# Designing a minibinder against bacterial GrpE

Target, protein GrpE: MAEEIKEESQNKEEQNSVSDCEKQRDEYLDGWKRAKADLINYKRDESRRFEAIVKFANEAIVKDLITVLDSFDLALVTLGGEEDSKTQKGLYLIRRQLEDIMKLSGLERVIVSVGQPFDPGLQEAVAEVESDKAPGTIVEEVENGYTLHGKLIRPARVKVAK

Starting binder: SREREREIEIARSDFKKYAKAIEPEGWENLKEAQLDFYRDVYGFSDEEVRELRRKLEETIRELQ

Predicted starting complex, target first:
């Protein structure tokens, strides 16, 4: 009876030790699976961050250069009715060349089509005007809009029919 | 092509914006400046230049 109790007690302790080992193994496996998932998520998130940095590193200078494009637009308007054709052609050439260079960095023009519905995702309505077009239809583009790698950095400004 | 059509629409949009702000006597010079740019710098074919010219002339008629 004493040896039977001692042997049974040792067998329970050995079974408990094996059960504790298997439980700890399963906990480590779960931890490893969680760590692996976290690493995959981290690598994906880091790749997205790096892509955004590369795409948008020049955003500030691009926004500033857009104001230079606006200044060329003003010069073309101010001079176009009173200057010789050579000066106007030169201004337009430089204006387009500058925009084309920025396009290489991912700049794109927001296309505005008169007669189409207003698109608040890409456009800003600056006035509602009397028109024979249906209400909410674009009547006129007032200011160019731009995206940088698909991100809106300046909305096109339009007049819409009321 | 789609990219060429996009450029034609940009040119028409620019023409409308400039033309509304200048005297009509300057519209022909503006049109020729755009045509020269697309022919000589952007590289439009003769057919593409004719299509742009047609579109810009249509735009001039609309503004008159």

All structures here are computed, and every binding effect is a prediction, not a measurement.

## Round 1

Problem: Do the binder replacements p.Glu3Phe, p.Glu7Leu and p.Ala21Gly compromise predicted binding relative to the starting design?

Solution: Yes, severely. In the binder's first helix, Glu3 and Glu7 form salt bridges with target Lys103, Glu7 also pairs with target Arg96, and Ala21 rests against target Val77. Hydrophobic residues cannot form those bridges, and glycine tends to destabilize helices, but the variant cannot be placed reliably and the blame stays shared. The starting design remains the incumbent.

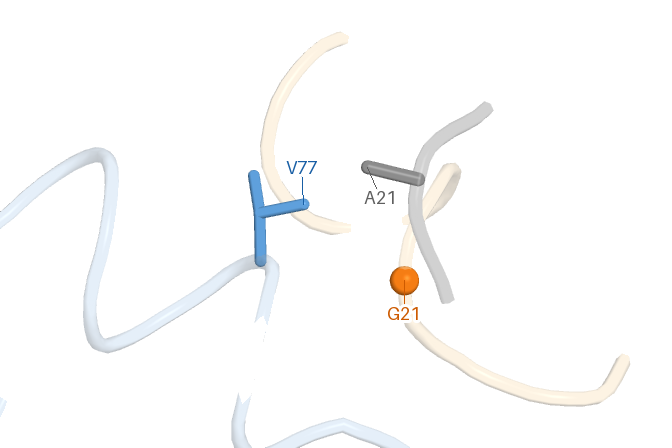
The p.Ala21Gly site beside target Val77, with the old side chain gray, the new one orange and target residues blue. The close-ups each come from a single predicted structure, whose polar contacts are dashed; the description keeps to bonds found in a majority of the models.

## Round 2

Problem: Say what p.Glu32Asp, p.Ala33Val and p.Tyr38Arg do to the modelled interaction.

Solution: They loosen it greatly, leaving no dependable binding geometry. In the second helix, Glu32 has no lasting target contact, Ala33 sits against target Lys89, and Tyr38 grazes target Tyr92 and Arg96. An arginine near Arg96 might be repelled, though no replacement is isolated. The incumbent stays.

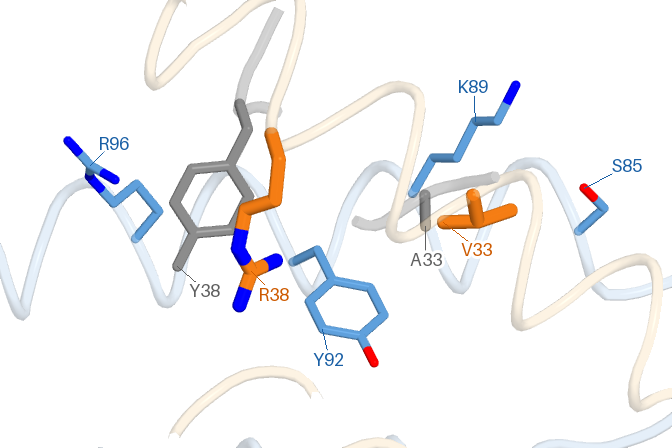
Replacements p.Ala33Val and p.Tyr38Arg near target Lys89, Tyr92 and Arg96.

## Round 3

Problem: Would dropping the variant with p.Asp14Asn, p.Lys17Arg and p.Ala21Gln mean missing a better binder?

Solution: No, drop it; predicted binding declines sharply. Binder Asp14 bridges target Arg96 and Arg109, Lys17 engages target Glu141 and Asn144, and Ala21 meets target Val77. Neutralizing Asp14 between arginines is one plausible cause, but the new complex is too uncertain to tell.

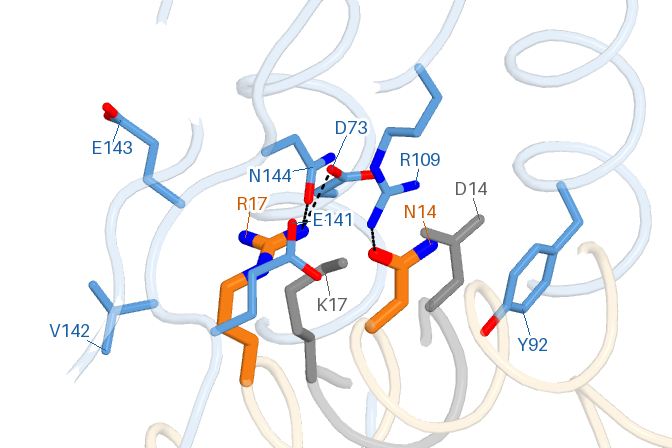
Replacements p.Lys17Arg and p.Asp14Asn near target Asp73, Arg109, Glu141 and Asn144.

## Round 4

Problem: Would p.Ser13Asn be a predicted gain or loss for binding?

Solution: A gain. In the first helix, Ser13 hydrogen-bonds to target Glu141. Asn13 lies against that glutamate and instead bonds to the backbone of target Val112, suggesting that the longer amide suits this loop. Binder Glu9 and Lys17 also gain packing, although Glu3 loses its salt bridge. This variant becomes the incumbent.

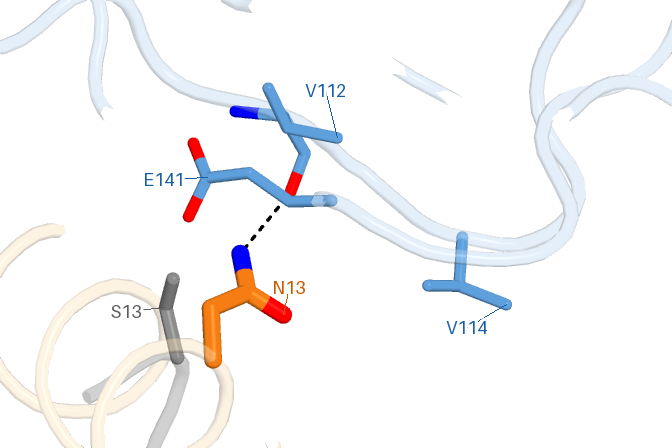
Replacement p.Ser13Asn with target Val112, Val114 and Glu141.

## Round 5

Problem: What's the likely effect of p.Glu9Arg?

Solution: Likely no real change in binding. Binder Glu9 touches and hydrogen-bonds to target Ser113, whereas Arg9 leans on target Ile111. Trading one loop contact for another may explain why the charge reversal is tolerated. The incumbent keeps Glu9.

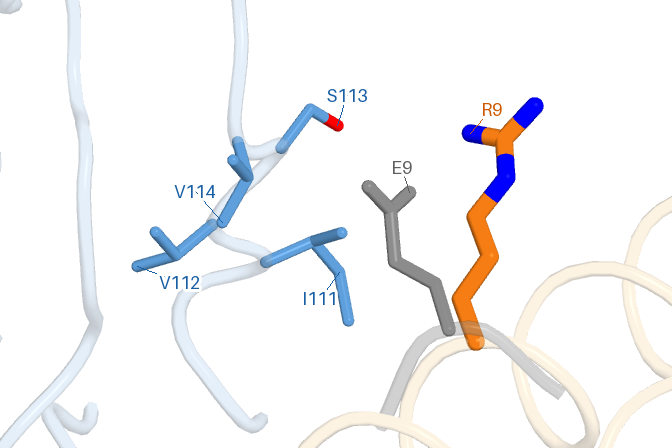
Replacement p.Glu9Arg beside the target loop from Ile111 to Val114.

## Round 6

Problem: Assess whether p.Lys16Glu, p.Asp36Glu and p.Tyr38Asn together are likely to gain or lose affinity.

Solution: They are likely to lose a great deal. In the incumbent, Lys16 skims target Val139 and Glu140, Asp36 pairs with target Lys89, and Tyr38 hydrogen-bonds to target Arg96. Glu16 could repel Glu140 and Asn38 may be too short, but no trustworthy arrangement emerges to check either idea. Nothing carries forward.

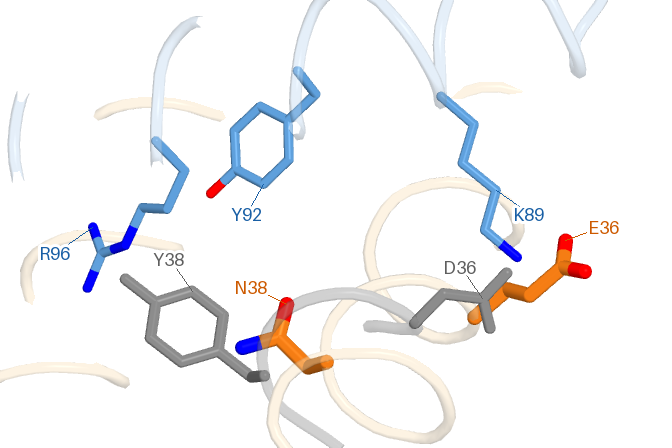
Replacements p.Asp36Glu and p.Tyr38Asn near target Lys89, Tyr92 and Arg96.

## Round 7

Problem: Does p.Tyr38Leu compromise predicted binding relative to the incumbent?

Solution: Yes, heavily, and the binder's position becomes uncertain. Leucine lacks both the ring and the hydroxyl of Tyr38, which bonds to target Arg96. Arginine and asparagine here also appear in poor variants, so the position probably needs tyrosine's combination of shape and polarity. Tyr38 stays.

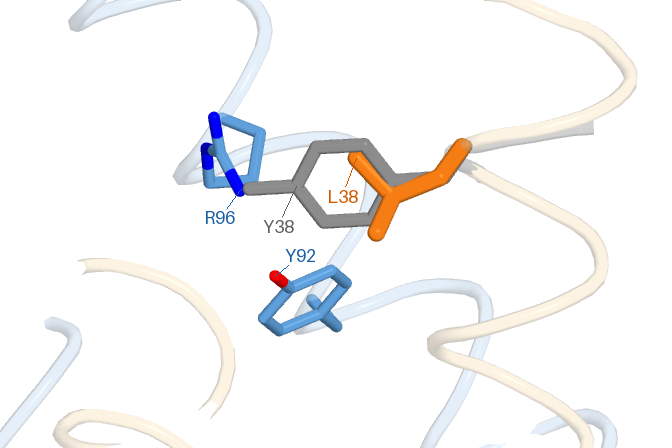
Replacement p.Tyr38Leu near target Tyr92 and Arg96.

## Round 8

Problem: Say what p.Lys16Arg does to the modelled interaction.

Solution: It loosens it. Binder Lys16 only brushes target Val139 and Glu140, while Arg16 settles against target Val114. Elsewhere, packing between binder Tyr18 and target Val77 disappears, but other contacts form, so the contacts do not clearly explain the decline. The incumbent stands.

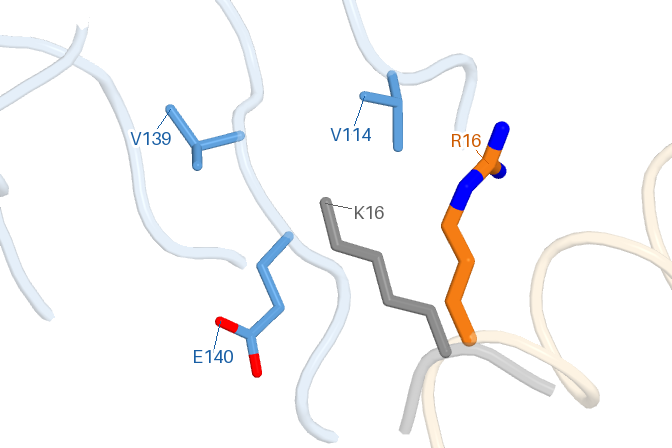
Replacement p.Lys16Arg with target Val114, Val139 and Glu140.

## Round 9

Problem: If the variant with p.Asn13Ala, p.Ala21Glu and p.Phe37Lys is set aside, is a better binder missed?

Solution: No; predicted binding falls steeply, with no credible docking. Alanine cannot make Asn13's bond to target Val112, and Glu21 puts a charge beside target Val77. Binder Phe37 nestles against target Tyr92, Leu93 and Arg96, where lysine would exchange aromatic packing for possible repulsion. Any of these could contribute, and none is kept.

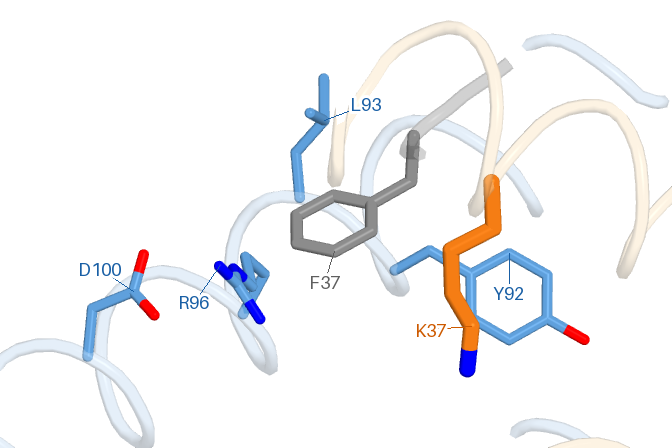
Replacement p.Phe37Lys among target Tyr92, Leu93, Arg96 and Asp100.

## Round 10

Problem: Would p.Lys17Arg with p.Ala33Leu be a gain or a loss for modelled binding?

Solution: A gain. Like the lysine, binder Arg17 pairs with target Glu141, but it also reaches target Asp73, despite nearby target Arg95 and Arg109. Leu33 extends alanine's contact with target Lys89 to Gln88 and Tyr92. Binder Tyr42 gains hydrogen bonds to target Arg96 and Asp100, and Lys16 gains a bridge to target Glu140.

Both larger side chains plausibly help, but neither is tested alone. The pair enters the incumbent, showing that round 3 did not rule out Arg17.

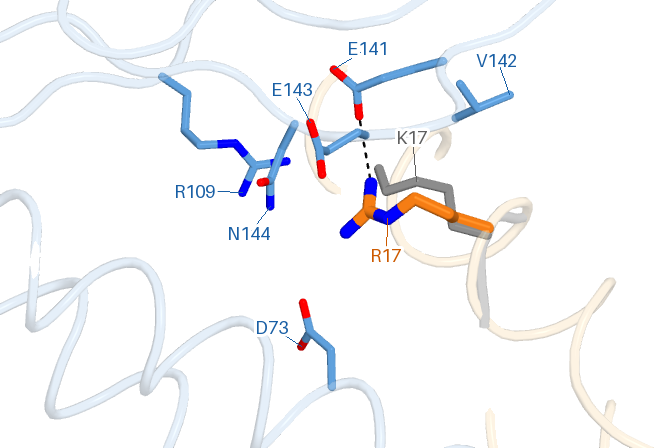
Replacement p.Lys17Arg with target Asp73, Arg109, Glu141 and Asn144.

## Round 11

Problem: What's the likely effect of p.Lys20His?

Solution: Likely a large loss in binding. Binder Lys20 forms a salt bridge with target Glu140, which the shorter, mostly neutral histidine scarcely reaches. Binder Arg17 also slips off target Asn144. Poor contact at this end of the first helix may be responsible. The incumbent is unchanged.

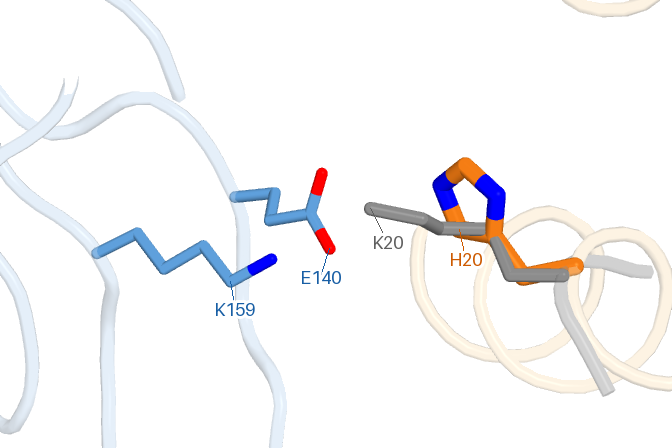
Replacement p.Lys20His near target Glu140 and Lys159.

## Round 12

Problem: Assess whether the variant combining p.Lys16Arg and p.Lys20His is likely to gain or lose affinity.

Solution: It is likely to lose affinity, though less than with p.Lys20His alone. Both binder lysines give up their bridges to target Glu140. However, Arg16 lies on target Val114 and His20 now packs against Glu140, which may soften the loss. The incumbent holds.

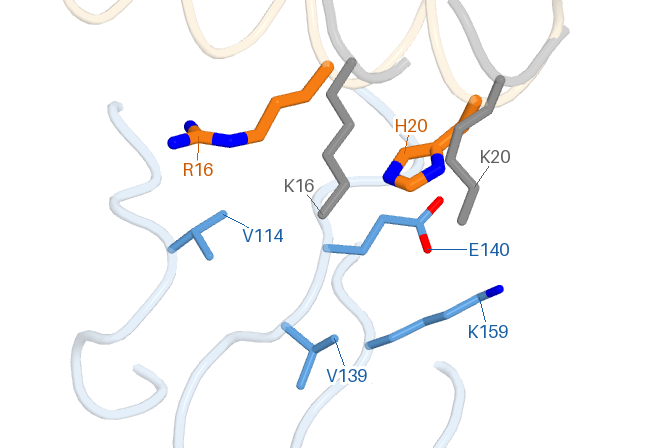
Replacements p.Lys20His and p.Lys16Arg near target Val114, Glu140 and Lys159.

## Round 13

Problem: Do p.Glu9Ser, p.Ala21Glu and p.Asn29Gln compromise predicted binding relative to the incumbent?

Solution: Yes, drastically; the model finds no convincing fit. Binder Glu9 contacts target Val112 and Ser113, Ala21 meets target Val77, and Asn29 grazes target Ser85. Position 9 tolerates arginine, so a charge beside Val77 is a reasonable suspect, though unproven. All three are discarded.

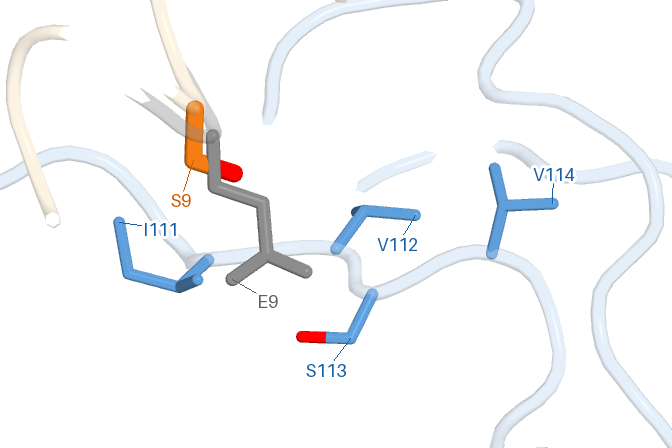
Replacement p.Glu9Ser beside target Ile111, Val112, Ser113 and Val114.

## Round 14

Problem: Say what p.Lys16Arg, p.Lys20His and p.Gln34Phe do to the modelled interaction.

Solution: They tighten it. As in round 12, Arg16 and His20 replace salt bridges with packing on target Val114 and Glu140. The only sequence difference from that weaker variant is Phe34, so it earns the credit in this background. Both Gln34 and Phe34 lie against target Tyr92, but an aromatic ring probably complements the tyrosine better. All three enter the incumbent, although Phe34 is never tested without the other two.

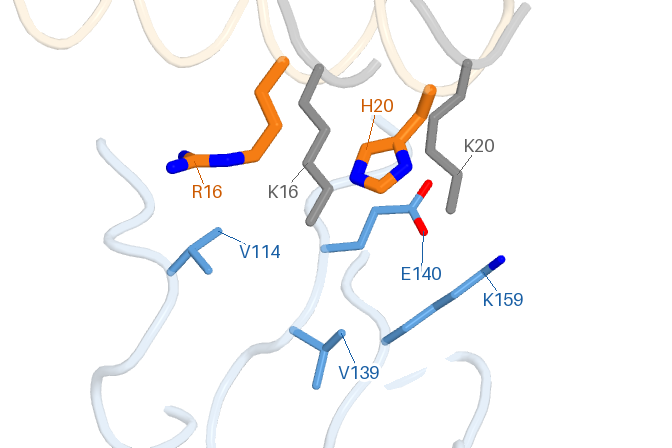
Replacements p.Lys16Arg and p.Lys20His with target Val114, Val139, Glu140 and Lys159.

## Round 15

Problem: Would leaving out the variant with p.Ile10Val, p.Ala21Gln and p.Leu33Lys mean passing over a better binder?

Solution: No; predicted binding is far weaker and the placement unreliable. Binder Ile10 packs against target Arg109 and Ile111, Ala21 against target Val77, and Leu33 against target Gln88 and Lys89. Valine offers less surface, glutamine may crowd Val77, and lysine could repel Lys89. These effects cannot be separated, and the incumbent remains.

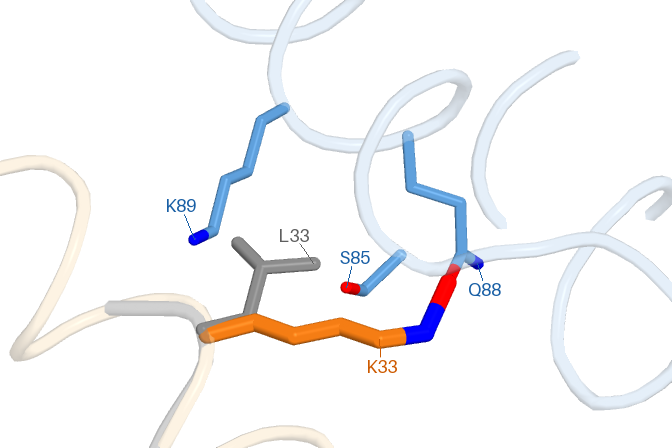
Replacement p.Leu33Lys near target Ser85, Gln88 and Lys89.

## Round 16

Problem: Would p.Asp40Glu with p.Tyr42Trp be a predicted gain or loss for binding?

Solution: Neither one. Binder position 40 makes no persistent target contact with either acid. Tyr42 hydrogen-bonds to target Arg96 and Asp100, whereas Trp42 simply packs against them, its broader ring perhaps offsetting the lost bonds. Neither replacement is adopted.

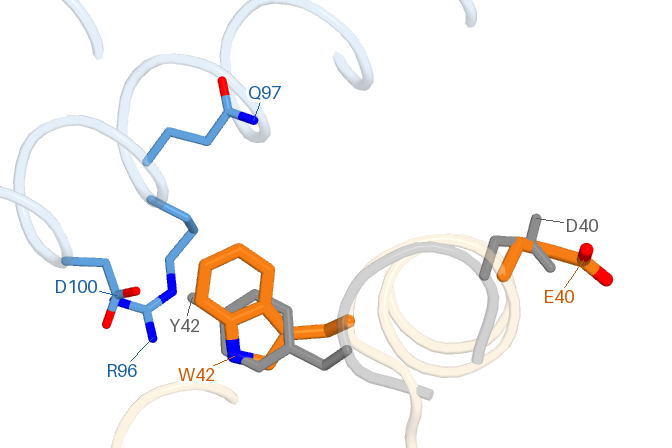
Replacements p.Tyr42Trp and p.Asp40Glu near target Arg96, Gln97 and Asp100.

## What GrpE wants from a binder

The best design comes from round 14 and carries p.Ser13Asn, p.Lys16Arg, p.Lys17Arg, p.Lys20His, p.Ala33Leu and p.Gln34Phe. It is predicted to bind far better than the starting design, with a confidently modelled interface.

Final binder: SREREREIEIARNDFRRYAHAIEPEGWENLKELFLDFYRDVYGFSDEEVRELRRKLEETIRELQ

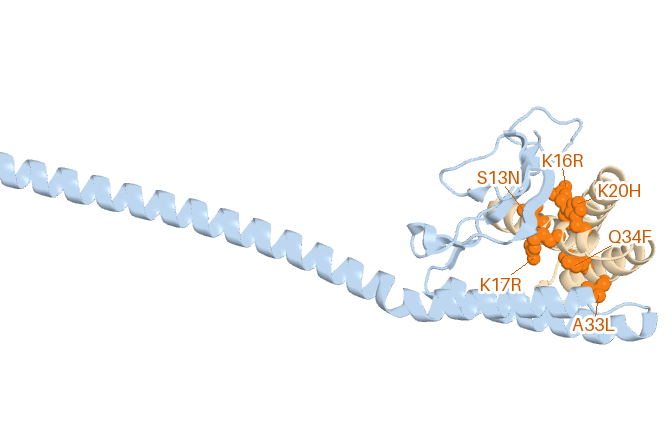
The final complex, with the target pale blue, the binder pale orange and side chains that differ from the start as orange spheres.

Along the binder's first helix, the predictions favor acids at 3, 7 and 14, facing target Lys103, Arg96 and Arg109. They favor Asn13 for the backbone of target Val112, and a long basic residue at 17 for target Asp73. Binder Arg6 pairs with target Glu108, Ile10 covers target Ile111, and Tyr18 spans target Asp73, Leu76, Val77 and Tyr92.

Along the second helix, they favor hydrophobic and aromatic side chains at 33, 34 and 37, against the target stretch from Gln88 to Arg96. Binder Tyr38 and Tyr42 add hydrogen bonds to target Tyr92, Arg96 and Asp100. Positions 9, 40 and 42 show some tolerance.

The predictions argue against replacing Tyr38, or introducing Arg16 or His20 without Phe34. More tentatively, because the evidence comes from combined replacements, they favor keeping Ala21 beside target Val77, preserving the acids at 3, 7 and 14, and avoiding lysine at 33 or 37.